Designing a nanobody against an SRPBCC family protein from Kocuria

A tryptophan on one of the target's strands is the landmark of this site, with two arginines nearby and a mixture of leucines and glutamates around them. The target is an SRPBCC family protein from Kocuria, possibly a single domain of it, and the binder is a nanobody. Nothing here is measured: the structures are predictions, and every effect comes from a computed assessment of the interface.

Target sequence: MDMTVTRTGPARPADVWAHYEQLDLWSTWAPHLTRVRSDVRTLRPGAEGTVTAVGLIPVPFWVLTVQPSLWRWSWRVRLGPVALLLEHDVAPAAGGGCRAGITVHGPAPVLLAYRPLMSWALRRLVRVTTPG

Starting nanobody: QVQLQESGGGLVQAGGSLRLSCAASGSISSIDFAGWYRQAPGKEREFVAAITSGGYAIYADSVKGRFTISRDNAKNTVYLQMNSLKPEDTAVYYCAVDLKGSRRSAYWGQGTQVTVSS

Modelled complex:
């Protein structure tokens, strides 16, 4: 199953991209992620790591594509026996601000269960400010 | 103990083709996700292609239409068919695989050199 969630908001597209690109910032906008551990601090193709979900659950990840000039990237995350492929995009919104999207490939029950958290995280992401 | 064996690299003239193979051995589990990355001297490693267990493939824009990733689950092997090769495709190509049920992120091959002459 493929599922797409998008949100628009007042953040500058470049600031949204910076919050994807800097792994240490993930916990500031993704409320279900509490810690990121990786072999890199900046998003790069082939990077590996683990995010801790809700303070307890390790979620291994593997970064696939990173296209900073297009504000696009993709990665594989593992939720127990299930692997999800996520594709992210950022664009300017008509009238100002940004649009951020996530397209997820995986089993339908998992995608439907995860959809509210993705939507909530995106709502926070499109309201971020320039990293300080 | 999982081992990846990459093969199929070499020297080829521009416009030519190569097929890379990556076989996983020493594992009870089958391949879940697999991909190919490449790194040219003095450049950062870049993504080339990846394939899911269901056969969904994604490609870097620079290789779309020229490269095809595929898998043979019976042989626990992933392939990269590279057509219409260009000098800018010259790099060391690395296979990376994620095994079903693994707690690790990925296993990486040692790399195979692809050189495309003009």
């Amino acid at each position: 199953m493929d599922m797409t969630v998008t949100r628009t908001g007042p953040a500058r597209p470049a600031d949204v991209w910076a919050h994807y690109e800097q792994l240490d910032l993930w916990s500031t906008w993704a409320p279900h992620l509490t810690r990121v551990r990786s072999d890199v601090r900046t998003l790069r193709p082939g990077a590996e790591g683990t995010v801790t979900a809700v303070g307890l659950i390790p979620v291994p990840f593997w970064v696939l594509t990173v296209q900073p000039s297009l504000w696009r990237w993709s990665w594989r995350v593992r939720l127990g026996p299930v692997a999800l492929l996520l594709e992210h995009d950022v664009a300017p919104a008509a009238g100002g601000g940004c649009r951020a999207g996530i397209t997820v490939h995986g089993p339908a029950p998992v995608l439907l269960a995860y959809r509210p958290l993705m939507s909530w995280a995106l709502r926070r992401l499109v309201r971020v400010t320039t990293p300080g | 103990q999982v081992q990846l064996q990459e093969s199929g690299g070499g020297l080829v003239q521009a416009g030519g083709s190569l097929r890379l193979s990556c076989a996983a051995s020493g594992s009870i589990s089958s391949i879940d996700f697999a991909g190919w990355y490449r790194q040219a001297p003095g450049k950062e490693r870049e993504f080339v292609a990846a394939i899911t267990s269901g056969g969904y493939a994604i490609y870097a824009d620079s290789v779309k239409g020229r490269f095809t990733i595929s898998r043979d689950n019976a042989k626990n092997t992933v392939y990269l068919q590279m057509n219409s090769l260009k000098p800018e495709d010259t790099a060391v190509y690395y296979c990376a695989v994620d095994l079903k049920g693994s707690r690790r992120s990925a296993y990486w091959g040692q790399g195979t050199q692809v050189t495309v002459s003009s």

Residues are numbered sequentially along each chain, not by an antibody scheme. Each substitution is made in the nanobody, and each variant is compared with the working design, the best one up to that point.

1. What happens when Asp98 is changed to Tyr? This CDR3 aspartate lies against the target's Trp62 and forms salt bridges with its Arg76 and Arg78. The variant is less likely to bind, by the model, which finds no reliable placement for it. Tyrosine is bulky and uncharged, so the probable cost is the loss of a negative partner for the two arginines.

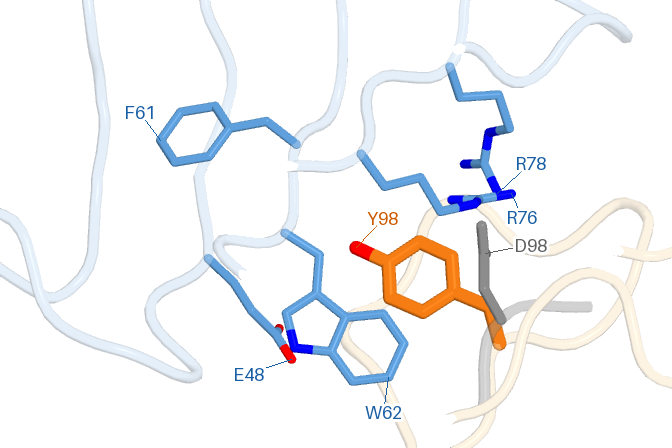
Asp98 to Tyr near the target's Trp62, Arg76 and Arg78, with the old side chain in gray, the new one in orange and target residues in blue. Throughout, dashed lines are the polar contacts of just the one model drawn; the text follows the consensus of the predictions, so the two can differ.

2. How does Ser105 to Phe fare? The CDR3 serine touches the target's Glu48, and makes hydrogen bonds to the backbone of Phe61 and, through its own backbone, to Arg76. Expected affinity is essentially unchanged. The ring reaches target residues 60 to 62 and 76 to 78, but both hydrogen bonds go, so the added packing may simply offset them. The starting design stays.

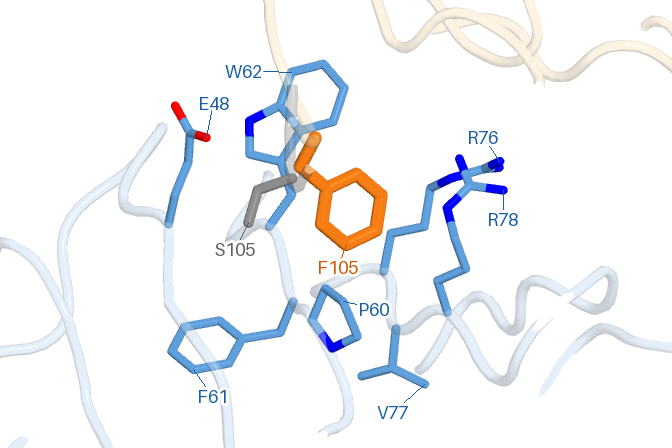
Ser105 to Phe, with the target's Glu48, Pro60, Phe61, Trp62, Arg76 and Arg78.

3. What is the effect of Phe33 to Asp? In CDR1, this phenylalanine rests against the target's Trp62 and Arg76. The substitution is predicted to diminish binding, and the complex can no longer be modelled with confidence. An acid might seem a natural neighbor for arginine, but it probably cannot replace the broad nonpolar face that the ring offers both residues.

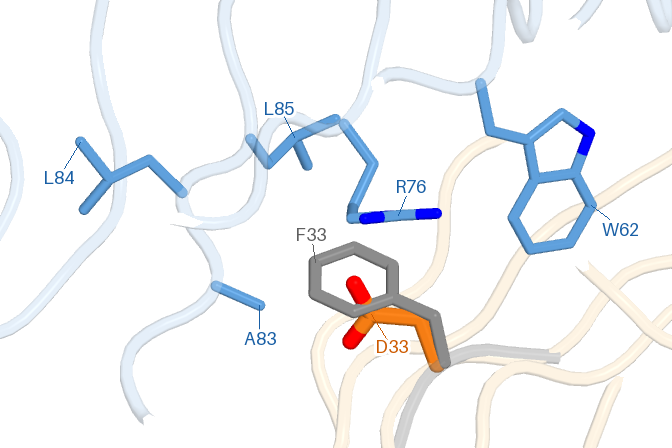
Phe33 to Asp, laid onto the working design's pose beside the target's Trp62, Arg76 and Leu85.

4. What about Gly35 to Glu, Ser102 to Asn and Ser105 to Gln together? Gly35 grazes the target's Trp62, Ser102 has no lasting contact, and Ser105 meets Glu48, Phe61 and Arg76. The calculation disfavors the trio and yields no dependable pose. Crowding a charged glutamate against the tryptophan is a plausible cause, though the three effects cannot be separated.

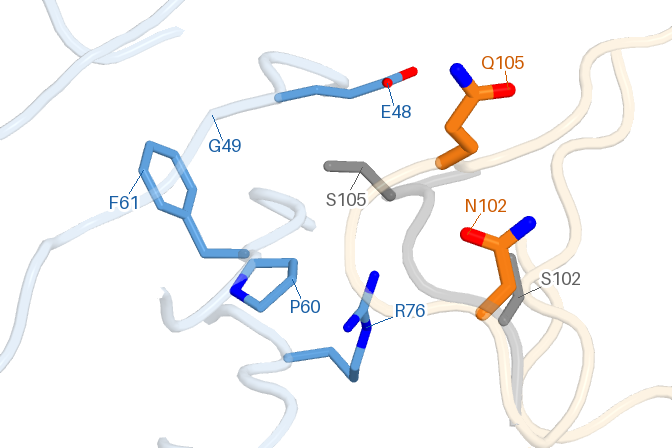
Ser105 to Gln and Ser102 to Asn, laid onto the working design's pose near the target's Glu48, Phe61 and Arg76.

5. How does the model respond to Asp32 to Trp? This CDR1 aspartate forms a salt bridge with the target's Arg78. The change is expected to reduce affinity, and the nanobody's position becomes uncertain. The bridge is necessarily lost, but the large indole may also be hard to accommodate, and this variant cannot distinguish charge from size.

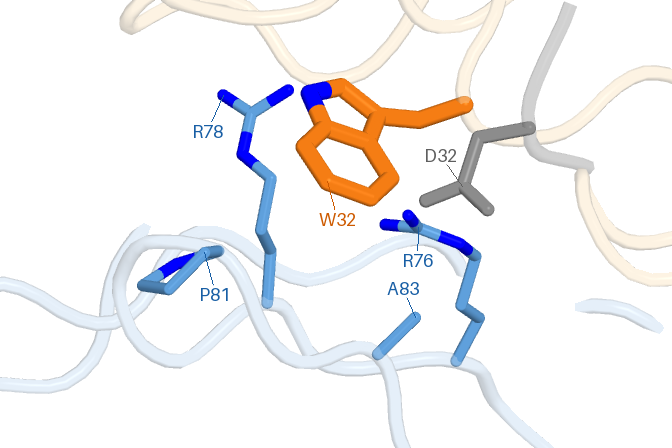
Asp32 to Trp, with the target's Arg76, Arg78, Pro81 and Ala83.

6. What comes of Ile58 to Tyr? The CDR2 isoleucine sits against the target's Leu64 and Leu85. The modelled interface improves greatly, and this variant becomes the working design. Tyrosine keeps both leucine contacts, extends to Ser74 and Glu87, and hydrogen bonds to Ser74, while the binder's Asp32 gains a salt bridge to Arg76. A ring with a polar tip seems well matched to a greasy patch with a polar rim.

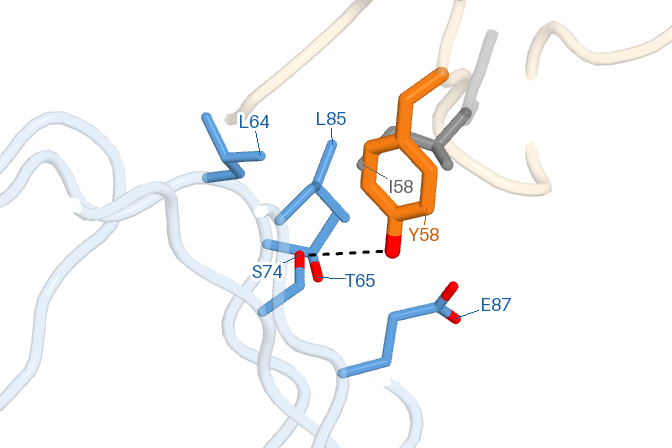
Ile58 to Tyr among the target's Leu64, Ser74, Leu85 and Glu87.

7. Where does Ser105 to Ile lead? In the working design, the serine touches only the target's Glu48. Binding becomes less likely, by the model. Isoleucine adds contacts with Pro60, Phe61 and Trp62, but the binder's Tyr58 lets go of Ser74 and its Asp32 loses the bridge to Arg78. In this background, the local gain appears to be paid for elsewhere.

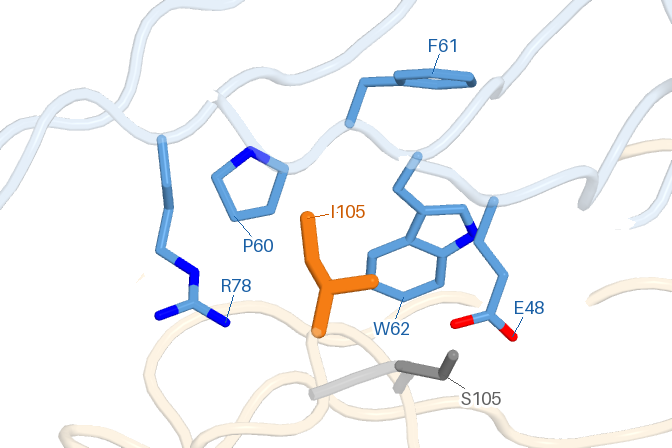
Ser105 to Ile beside the target's Glu48, Pro60, Phe61 and Trp62.

8. What do Gly35 to Ala, Tyr56 to Phe and Ala57 to Thr do in combination? Gly35 just brushes the target's Trp62, Tyr56 leans on its His105, and Ala57 has no consistent contact. The set is predicted to boost binding, and all three are carried forward. Phe56 touches Leu85 as well as His105, Ala35 still only brushes Trp62, Thr57 makes no regular contact, and the binder's Asp32 loses its bridge to Arg76. These small shifts do not clearly explain the gain.

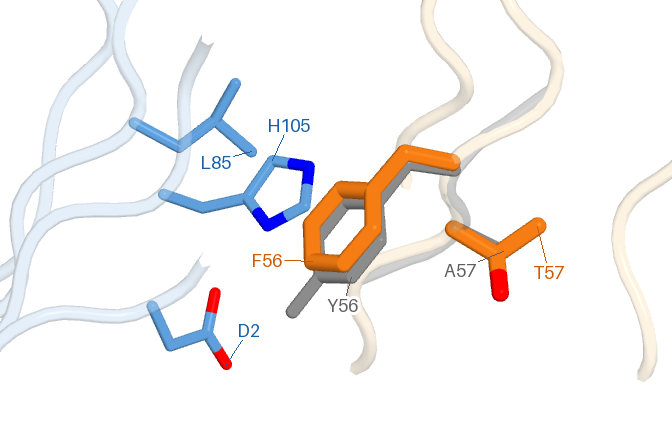
Tyr56 to Phe and Ala57 to Thr, with the target's Asp2, Leu85 and His105.

9. What follows from Ala106 to Ser? This CDR3 alanine contacts the target's Trp62, and its backbone hydrogen bonds to Glu48. The calculation is indifferent, so alanine stays. Serine still touches Trp62 and bonds to Glu48 through its side chain, apparently exchanging one hydrogen bond for another of similar value.

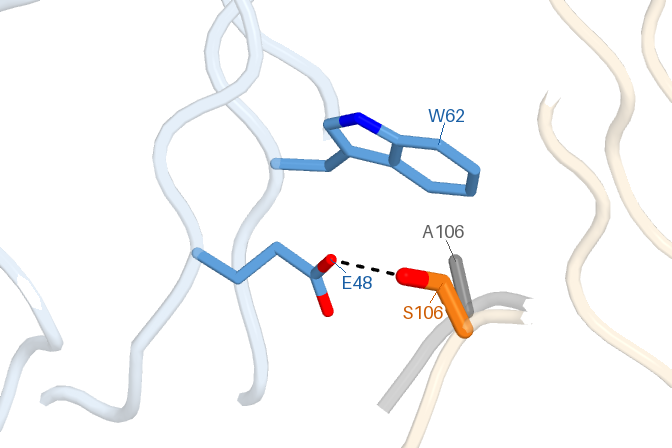
Ala106 to Ser next to the target's Glu48 and Trp62.

10. How do Asp32 to Gln, Asp98 to Glu and Ser105 to Ile fare as a group? Asp32 pairs with the target's Arg78, Asp98 touches Trp62 and bridges both arginines, and Ser105 skims Glu48. Together they are expected to enhance affinity, and they join the working design. Gln32 only grazes Arg76, but Glu98 keeps both salt bridges and lies along Arg78. Ile105 meets Glu48, Gly49, Pro60 and Trp62, and the binder's Ala35 settles against Trp62, although its Tyr37 and Ala106 each lose a hydrogen bond. No one substitution can be credited. Since Ile105 was disfavored alone, its value may depend on its neighbors, and the charge at position 32 looks dispensable here.

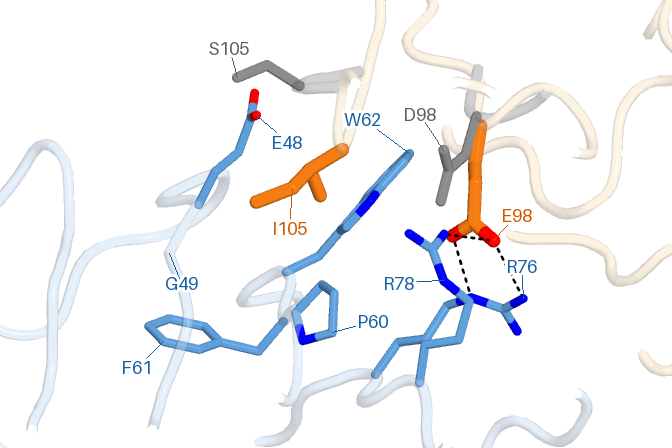
Asp98 to Glu and Ser105 to Ile, with the target's Glu48, Pro60, Trp62, Arg76 and Arg78.

11. What does Phe33 to Tyr do? The ring now contacts the target's Trp62, Leu64 and Arg76. The modelled interface deteriorates sharply. Tyrosine touches the same three residues, and new hydrogen bonds appear elsewhere, but the binder's Phe47 and Tyr58 both leave Leu64 and its Phe56 leaves His105. The added hydroxyl may not fit this snug, largely nonpolar spot without displacing the surrounding packing.

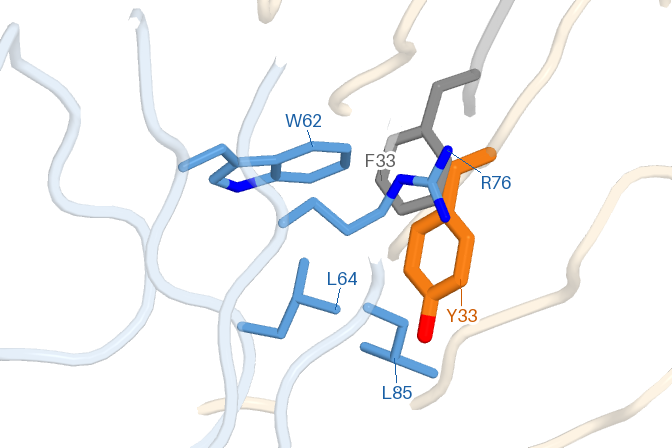
Phe33 to Tyr amid the target's Trp62, Leu64, Arg76 and Leu85.

12. What results from Phe33 to Leu, Tyr58 to Phe and Ile105 to Phe? Phe33 covers the target's Trp62, Leu64 and Arg76. Tyr58 spans Leu64, Ser74, Leu85 and Glu87, and Ile105 meets Glu48, Gly49, Pro60 and Trp62. The calculation strongly disfavors this variant. Leu33 keeps the same partners, but Phe58 retains only Leu85 and cannot hydrogen bond to Ser74. Phe105 shifts toward the arginines, and the binder's Glu98 loses its bridge to Arg78. Either lost polar contact could contribute, as could the missing ring at 33.

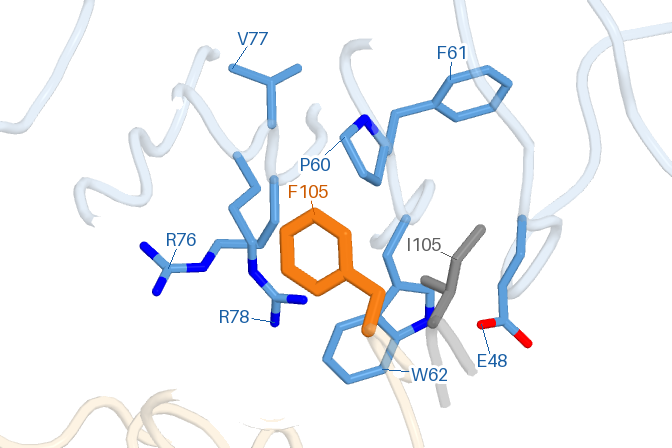
Ile105 to Phe, with the target's Pro60, Phe61, Trp62, Arg76 and Arg78.

13. What happens with Phe56 to Tyr, a return to the starting residue? The phenylalanine touches only the target's His105. Predicted binding holds about level, and Phe56 remains. Tyrosine makes the same contact, so the hydroxyl seems to matter little. This hints that the gain in variant 8 owed more to position 35 or 57, though the background has since changed.

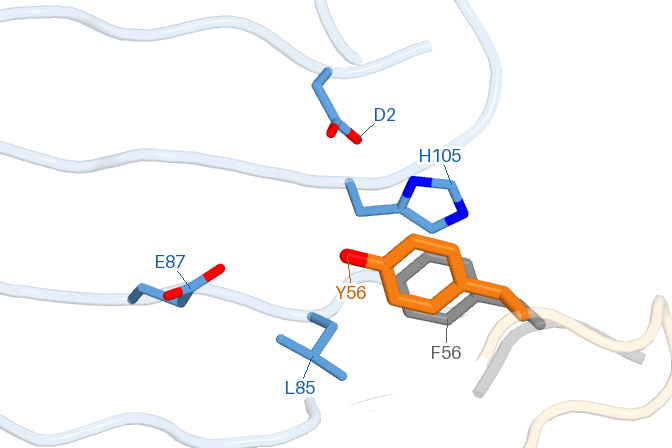
Phe56 to Tyr near the target's Leu85, Glu87 and His105.

14. And if Phe56 to Tyr is combined with Tyr58 to Leu and Ile105 to His? Phe56 rests on the target's His105, Tyr58 covers the leucine patch and bonds to Ser74, and Ile105 lies between Glu48 and Trp62. The variant is much less likely to bind, by the model. Tyr56 gains hydrogen bonds to the backbone of the target's Met1 and Gly106, but Leu58 loses Ser74 and Leu85, and the binder's new histidine touches only Glu48. Because Tyr56 was neutral alone, the thinner packing at 58 and 105 is the likelier cause.

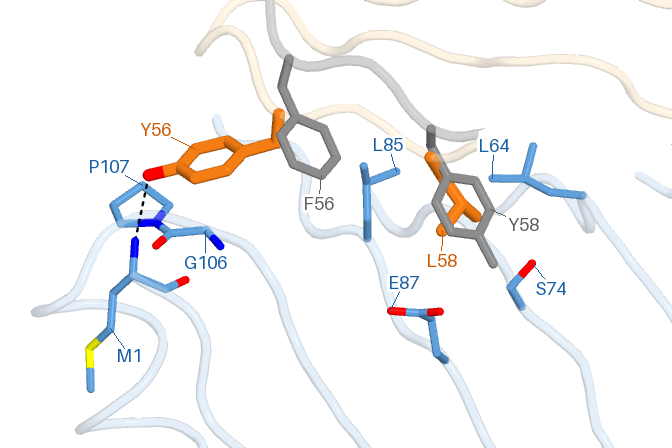
Tyr58 to Leu and Phe56 to Tyr, with the target's Met1, Leu64, Ser74, Leu85 and Glu87.

15. What is the outcome of Phe33 to Asn, Tyr58 to Gln and Val97 to Leu? Both rings contact the target's Leu64, with Phe33 also on Trp62 and Arg76 and Tyr58 on Ser74, Leu85 and Glu87. Val97 has only a glancing contact with Trp62. The combination is predicted to diminish binding severely. Asn33 loses Leu64, Gln58 keeps just a hydrogen bond to Glu87, and Leu97 remains marginal. Replacing two rings with amides probably leaves the leucines poorly covered, although no substitution is isolated.

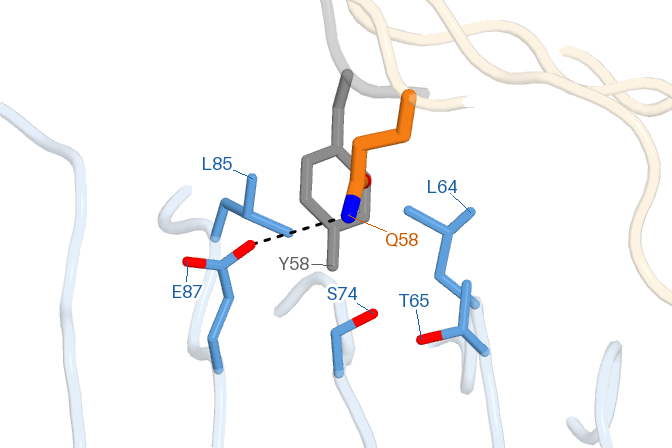
Tyr58 to Gln, with the target's Leu64, Ser74, Leu85 and Glu87.

The best design overall is variant 10, which carries Asp32 to Gln, Gly35 to Ala, Tyr56 to Phe, Ala57 to Thr, Ile58 to Tyr, Asp98 to Glu and Ser105 to Ile. Its interface is modelled with confidence, and the calculation favors it far above the start.

Final nanobody: QVQLQESGGGLVQAGGSLRLSCAASGSISSIQFAAWYRQAPGKEREFVAAITSGGFTYYADSVKGRFTISRDNAKNTVYLQMNSLKPEDTAVYYCAVELKGSRRIAYWGQGTQVTVSS

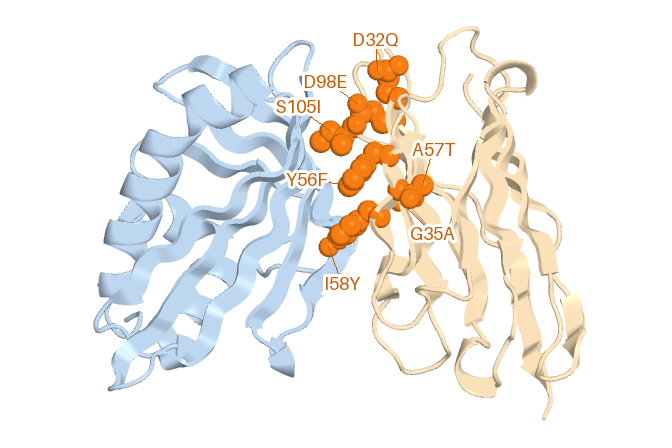
The whole final complex, with the target in pale blue, the nanobody in pale orange and side chains that differ from the start as orange spheres.

What does this target want from a binder? The predictions favor nonpolar cover for its Trp62, supplied by the binder's Phe33, the alanines at 35, 96 and 106 and, in the right company, Ile105. They favor tyrosine at 58, with its ring on the target's Leu64 and Leu85 and its hydroxyl at Ser74, and an acid at 98 facing Arg76 and Arg78. Position 56 accepts Phe or Tyr, and 106 accepts Ala or Ser. The framework residues Tyr37, Glu44, Phe47 and Trp108 complete the interface but are untested.

The predictions argue against replacing Phe33 or Tyr58, even with close relatives, though the substitutions for Tyr58 come only in combinations. They also disfavor large aromatics at 32 or 98, and possibly a charge at 35. Extra contacts at one position bring no predicted benefit in these variants when they come at the expense of the packing and polar pairs around it.